# Side-chain swaps in a helical minibinder for Hemicentin-2

The starting design is a 64-residue minibinder whose two helices lie against Hemicentin-2 from the spider Trichonephila clavata. The target sequence may represent a single domain of that protein.

Target sequence: MLGDSRDVVEGETLRLPCRFHSALGSSTTLYFWSRVNKEGKDNAAINAAALDPHYNIDFSPQEGKYDLLISKANYDKDNGKFECWLKEGGSGVDIYSVSYVVTVLNYNFNIFRLYAIS

Starting design: SKEEERREIIRAIEAVSDTIEIIVRFLSEHGGKLSPEKRRELEASLDYNIRFLRVKLESLRALQ

Backbone model:
Amino acid sequence: MLGDSRDVVEGETLRLPCRFHSALGSSTTLYFWSRVNKEGKDNAAINAAALDPHYNIDFSPQEGKYDLLISKANYDKDNGKFECWLKEGGSGVDIYSVSYVVTVLNYNFNIFRLYAIS
Amino acid sequence: SKEEERREIIRAIEAVSDTIEIIVRFLSEHGGKLSPEKRRELEASLDYNIRFLRVKLESLRALQ
């Protein structure tokens, strides 16, 4: 699956879309977001349940939507790879996925880039 | 063939086991932070997948 790069300024909000054909999901489908950062790999959300208080899920399977909202983007936690997955319940067949590489920009990063341009 | 059927059942067992692990890990690490409603939803999903696993294990035994 192709992944997209996403930049966000630390402290700001980032939406990671996960959009699929609504016919792909069912009542037994497992929807989840995985996260890989410097601390390792874990699940940021399963269905409507999010790992951190600053993560929110915009979940509307009848509209083919399972978006992850990262509020107050954190340089240490939110830098990394996020993947949205749909798995068929029971069989465990992978139905759909999309991935993003998130870069959280902080003050020091911005200052370095300004110096590099000048 | 019987051998092909056995292989398909084993692959299904492996796939559902992966799904169970995802749910169990999330509940173990974060279950105490979930609302009762969200926790119940995940536990129902876990139950569904465990039942699927039981069916596949019975199919494998019956093929022997």

All structures and binding outcomes described here come from prediction, and none has been measured.

On the binder's first helix, A15 and V16 rest on the target's G92 and G90, while I22 and I23 meet its strand residues F32, K87 and L30. Further along, the binder's F26 covers the target's A45, I46 and A49, and H30 leans on the target's L51.

On the second helix, K38 lies along the target's A48 and A49, hydrogen-bonding to the backbone of A48, and L42 sits against the target's I46. The binder's Y48, N49 and F52 face the target's glycine-rich loop around G90, with Y48 also reaching its T28. Every round applies its swaps to the best design so far.

## 1. A12R, E29K and E41N

With A12R, E29K and E41N in place, the binder is predicted to outbind the starting design. None of the old side chains has a steady contact with the target. Now R12 hydrogen-bonds to the backbone of the target's S91, K29 forms a salt bridge with its D42, and N41 hydrogen-bonds to its N47, although the binder's I22 loses the target's K87.

The charge reversal at position 29 makes chemical sense beside an aspartate, but the credit cannot be divided among the swaps. All three are carried forward.

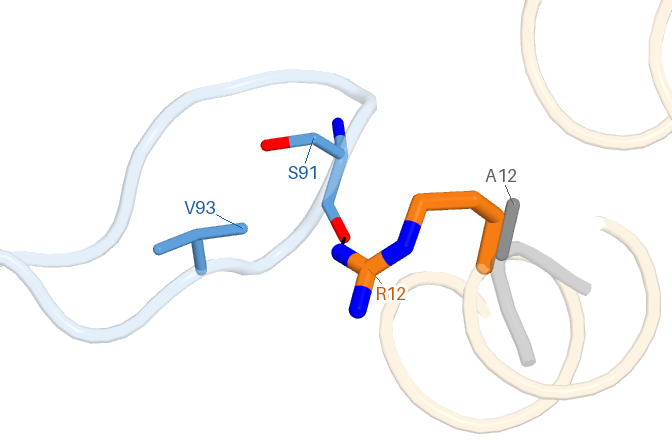
A12R near the target's S91 and V93, with the old side chain in gray, the new one in orange and target residues in blue. Only one of the repeated predictions is pictured each time, with dashes for its possible hydrogen bonds; the description keeps to bonds found in a majority of the models.

## 2. R12Q, V16I and N49D

If R12Q, V16I and N49D are introduced, the computed verdict is weaker binding. Q12 only grazes the target's S91, where arginine made a hydrogen bond. I16 adds the target's S91 to valine's contact with G90, and D49 keeps asparagine's bond to the G90 backbone. Elsewhere, the binder's K38 gains a backbone hydrogen bond to the target's A48, and L34 leaves the target's A49.

Arginine's lost reach or the new negative charge could be responsible, but neither is tested alone. The swaps are dropped.

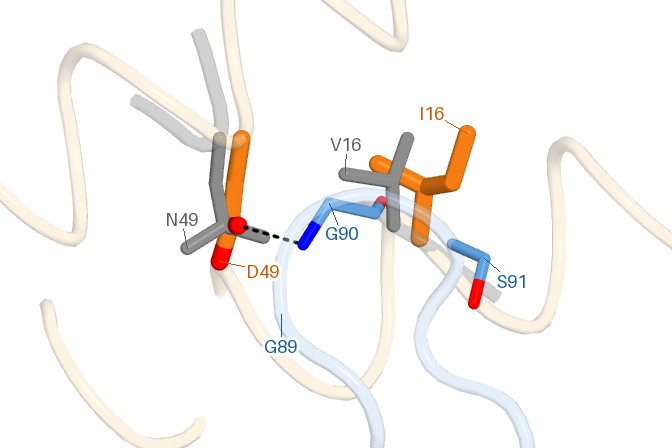
V16I and N49D beside the target's G89, G90 and S91.

## 3. F52K

The model suggests that F52K raises affinity for the target. The phenylalanine on the second helix lies against the target's G90 and S91, whereas lysine keeps only G90. However, the binder's K56 gains a hydrogen bond to the G90 backbone and I22 recovers the target's K87, while L34 slips off the target's A49.

A glycine-rich loop exposes polar backbone and offers a ring little to bury itself in, so a flexible, polar side chain may suit it better. F52K is kept.

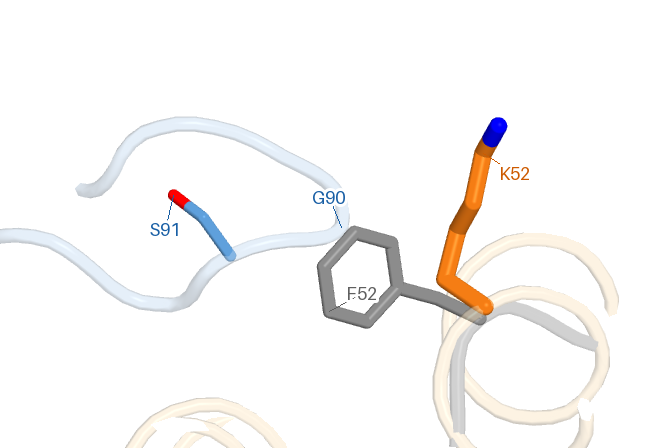
F52K with the target's G90 and S91.

## 4. H30V

The H30V variant is expected to be far better able to bind. Histidine, near the end of the first helix, rests on the target's L51, while valine merely brushes A50 and L51. The gains appear among its neighbours: F26 reaches the target's A50, K29 presses against its D42, and L34 returns to its A49. The binder's V16 loses the target's G90.

A smaller, nonpolar residue probably lets this end of the binder settle closer. H30V joins the best design so far.

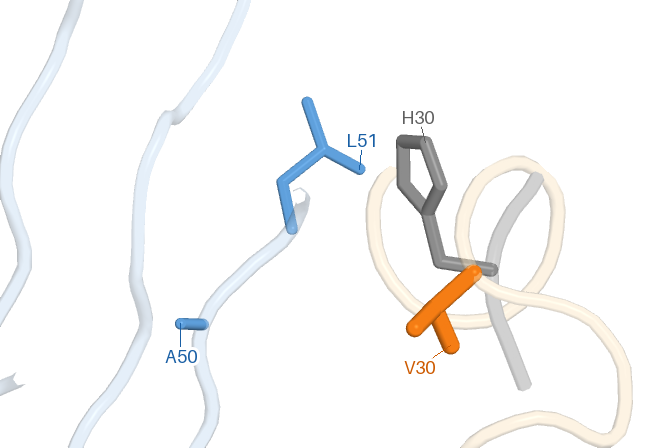
H30V next to the target's A50 and L51.

## 5. F26I

With F26I in place, the binder is predicted to fall far short of the best design so far. F26 spreads across the target's N43, A45, I46, A49, A50 and L51, and with isoleucine the complex can no longer be modelled with confidence. A short, branched side chain probably cannot cover this broad, mostly nonpolar patch as a flat ring does. Phenylalanine stays.

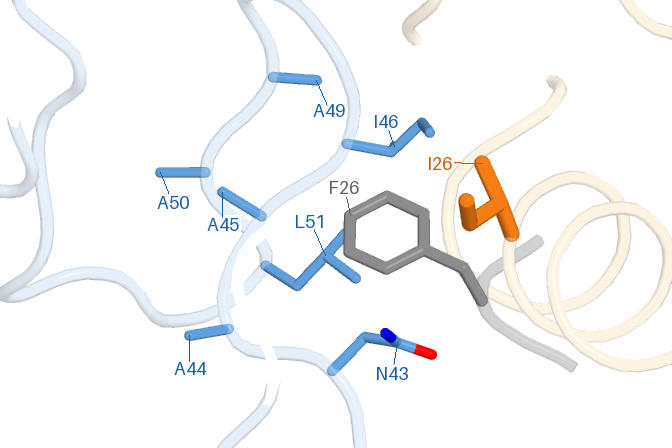
F26I among the target's N43, A44, A45, I46, A49, A50 and L51.

## 6. T19Q

If T19Q is introduced, the forecast is a large loss of binding. T19, on the first helix, makes only glancing contact with the target's L30, K87 and G92, yet the variant has no reliable bound arrangement. Such light contacts do not explain the result, though there may be too little room for a longer polar side chain. The swap is discarded.

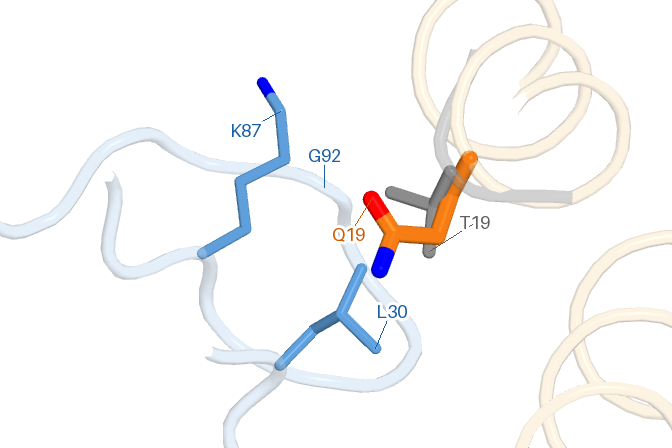
T19Q laid onto the earlier design's pose, with the target's L30, K87 and G92.

## 7. F26M

The model suggests that F26M leaves affinity far lower than before. The ring's contacts with the target, between N43 and L51, give way to an uncertain placement of the whole binder. Methionine is hydrophobic and flexible, so its failure alongside isoleucine suggests that the ring's breadth and rigidity matter. F26 is retained.

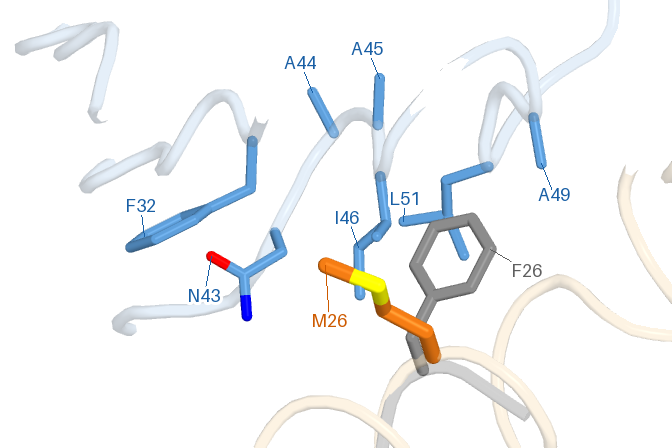
F26M laid onto the earlier design's pose, with the target's F32, N43 to I46, A49 and L51.

## 8. L42I

The L42I variant is predicted to bind about as well as the best design so far. Isoleucine on the second helix meets the target's I46 just as leucine does, although the binder's I22 loses its own contact with that residue. Equal size and similar hydrophobicity appear to be enough here. With nothing gained, leucine remains.

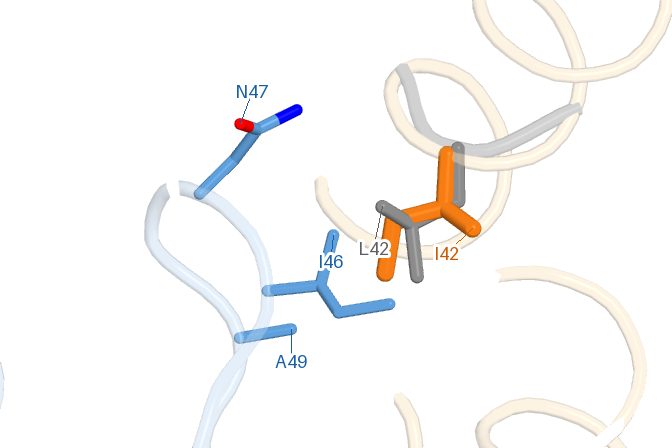
L42I near the target's I46, N47 and A49.

## 9. L42A

With L42A in place, predicted binding drops sharply. Leucine rests on the target's I46, whereas the alanine variant cannot be placed confidently. A lone methyl group probably leaves a gap against I46, and may also weaken the packing between the binder's helices. The swap is not kept.

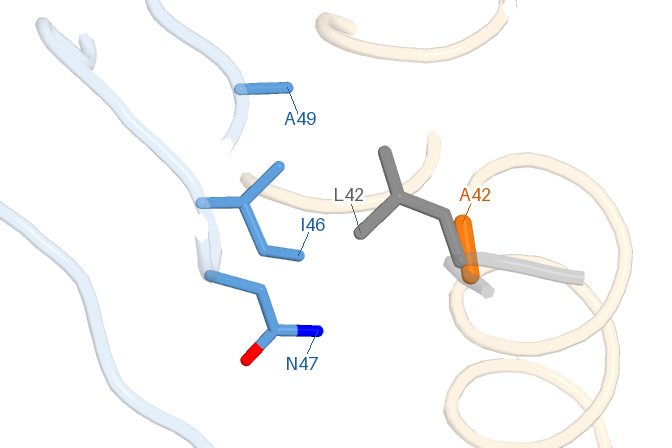
L42A with the target's I46, N47 and A49.

## 10. I23V, L34I and Y48F

If I23V, L34I and Y48F are introduced, the computed verdict is essentially no change. Each new residue inherits its predecessor's partners on the target: V23 meets L30, I34 in the binder's connecting loop meets A49, and F48 meets T28, G89 and G90.

These contacts seem to tolerate small changes of shape, and the tyrosine hydroxyl appears dispensable in this combination. The best design so far is unchanged.

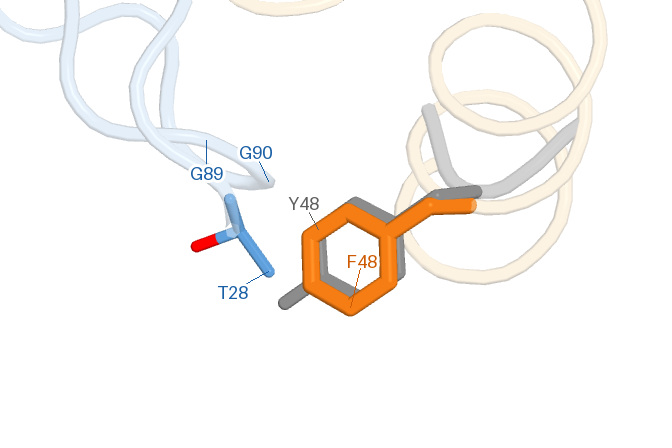
Y48F against the target's T28, G89 and G90.

## 11. L42M

The model suggests that L42M lowers affinity substantially. Methionine lies against the target's L51 instead of leucine's partner, I46. The binder's K29 also stops pressing on the target's D42, and L34 leaves the target's A49.

The longer, unbranched chain seems to shift the fit. Together with the isoleucine and alanine results, this points to a need for compact, branched bulk. L42 stays.

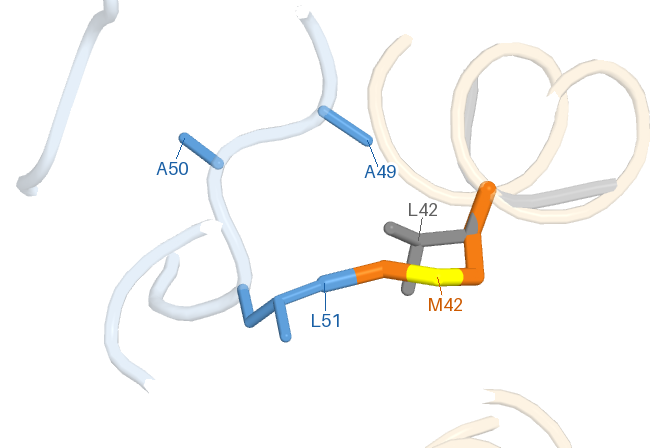
L42M with the target's A49, A50 and L51, the old binder laid onto the new pose.

## 12. R12Y, R25H and K38M

The variant carrying R12Y, R25H and K38M is expected to be much less able to bind. Y12 only skims the target's S91, as R12 now does. H25 trades a faint contact with the target's K41 for a hydrogen bond to its D42, and M38 moves from the target's A48 and A49 to its N47 and A48.

The binder's V30 gains the target's L51, but I22, K29 and L34 lose their packing against the target's I46, D42 and A49, respectively. The new hydrogen bond apparently does not offset these losses and the removal of positive charge. No single swap can be blamed, and none is kept.

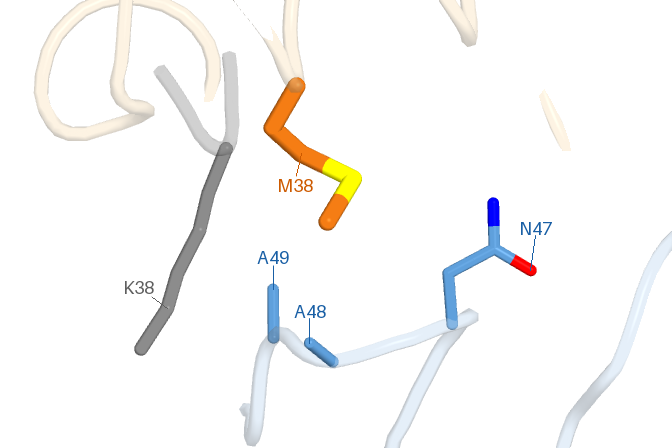
K38M beside the target's N47, A48 and A49.

## 13. K56H

With K56H in place, the binder is predicted to match the best design so far. Histidine preserves lysine's hydrogen bond from the second helix to the backbone of the target's G90, and the binder's V16 regains contact with that glycine. A hydrogen-bond donor may be all this position needs. K56 is retained.

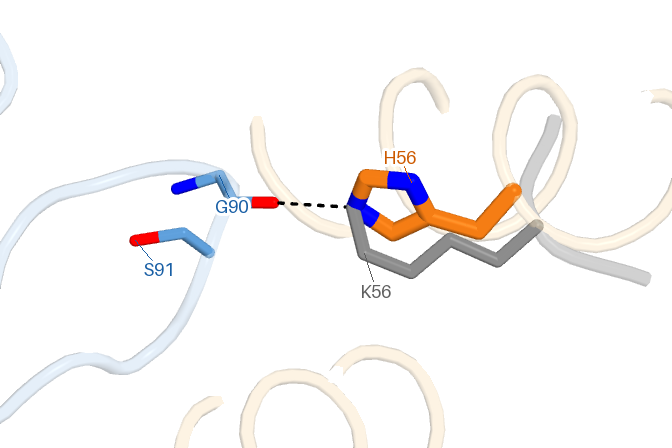
K56H near the target's G90 and S91.

## 14. F26Q, L34Y and K56R

If F26Q, L34Y and K56R are introduced, the predicted result is severe impairment. Beforehand, F26 covers the target's patch around I46, L34 touches its A49, and K56 bonds to its G90 backbone. Afterwards, no dependable complex emerges. Losing the ring is the likeliest cause, given the single swaps at position 26, but the other two may contribute. All are dropped.

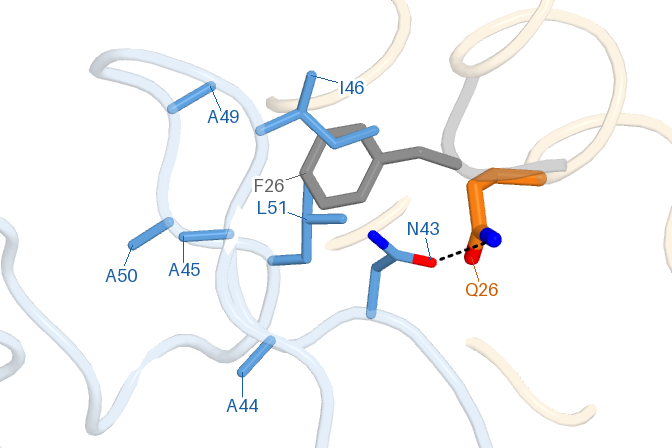
F26Q among the target's N43 to I46 and A49 to L51.

## 15. V16I, F26L and L42Y

The model suggests that V16I, F26L and L42Y together leave affinity far lower. V16 only brushes the target's loop from G90 to S91 and G92, but F26 and L42 both bear on its I46, and the variant's position is uncertain. Shrinking one partner of I46 while enlarging the other plausibly spoils the fit, though neither effect is isolated. The swaps are set aside.

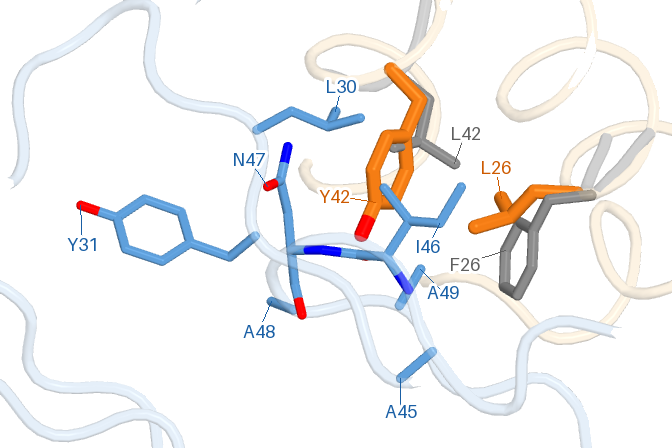
F26L and L42Y laid onto the earlier design's pose, with the target's L30, Y31 and A45 to A49.

## 16. K29Y

The K29Y variant is predicted to be far less able to bind. K29 lies against the target's D42 and forms a salt bridge with it, while the tyrosine variant finds no convincing placement. A neutral ring cannot pair with the aspartate's charge, and its bulk may add to the problem. Lysine stays.

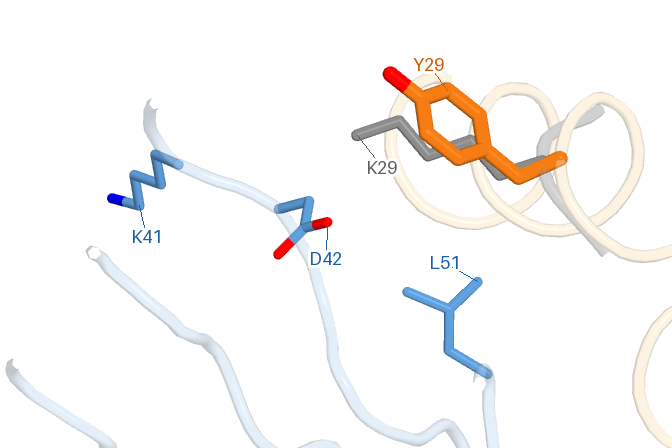
K29Y laid onto the earlier design's pose, with the target's K41, D42 and L51.

## 17. R25I

With R25I in place, the binder is expected to underperform the best design so far by a wide margin. R25, on the first helix, scarcely reaches the target's K41, yet the isoleucine variant yields no trustworthy complex. The contacts do not account for this. Lost positive charge near the target's D42 is one possibility, which would also fit the R25H combination. R25 remains.

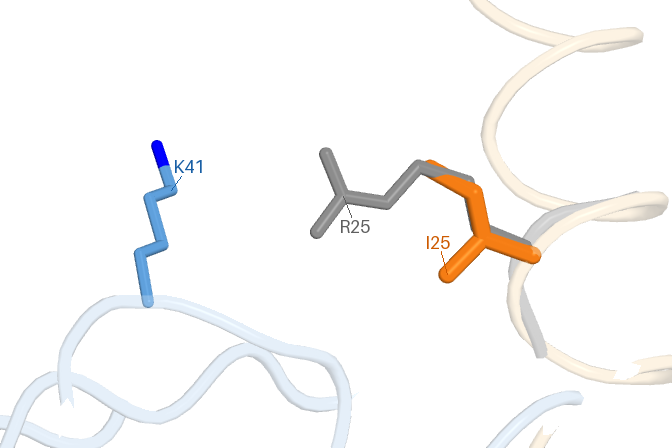
R25I near the target's K41.

## What the predictions favor

The best design overall is the one reached in round 4, carrying A12R, E29K, H30V, E41N and F52K. Its interface is modelled with confidence, and it is predicted to bind far better than the starting design.

Final design: SKEEERREIIRRIEAVSDTIEIIVRFLSKVGGKLSPEKRRNLEASLDYNIRKLRVKLESLRALQ

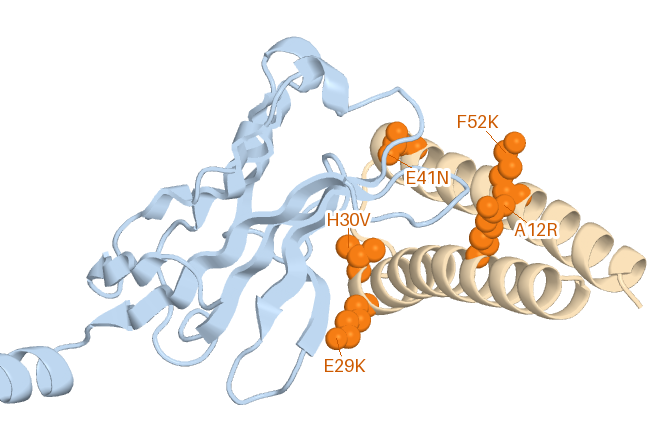
The final complex, with the target in pale blue, the binder in pale orange and side chains that differ from the start as orange spheres.

The predictions favor a hydrophobic centre around the target's I46, with phenylalanine at binder position 26 and leucine or isoleucine at 42. The binder's I22, I23 and L34 extend this surface onto the target's F32, L30 and A49. At position 30, a small valine is favored over histidine.

At the edge, the favored binder has lysine at 29 to pair with the target's D42, and an asparagine at 41 that bonds to the target's N47. Along the target's glycine-rich loop, it has an aromatic ring at 48, lysine rather than phenylalanine at 52, and hydrogen-bonding side chains at 49 and 56 directed at the G90 backbone.

The predictions argue against replacing the ring at 26 with an aliphatic chain, putting alanine or methionine at 42, or giving up the charge at 29. They also favor leaving the binder's T19 and R25 alone, since swaps there cause large computed losses even though these residues hardly meet the target.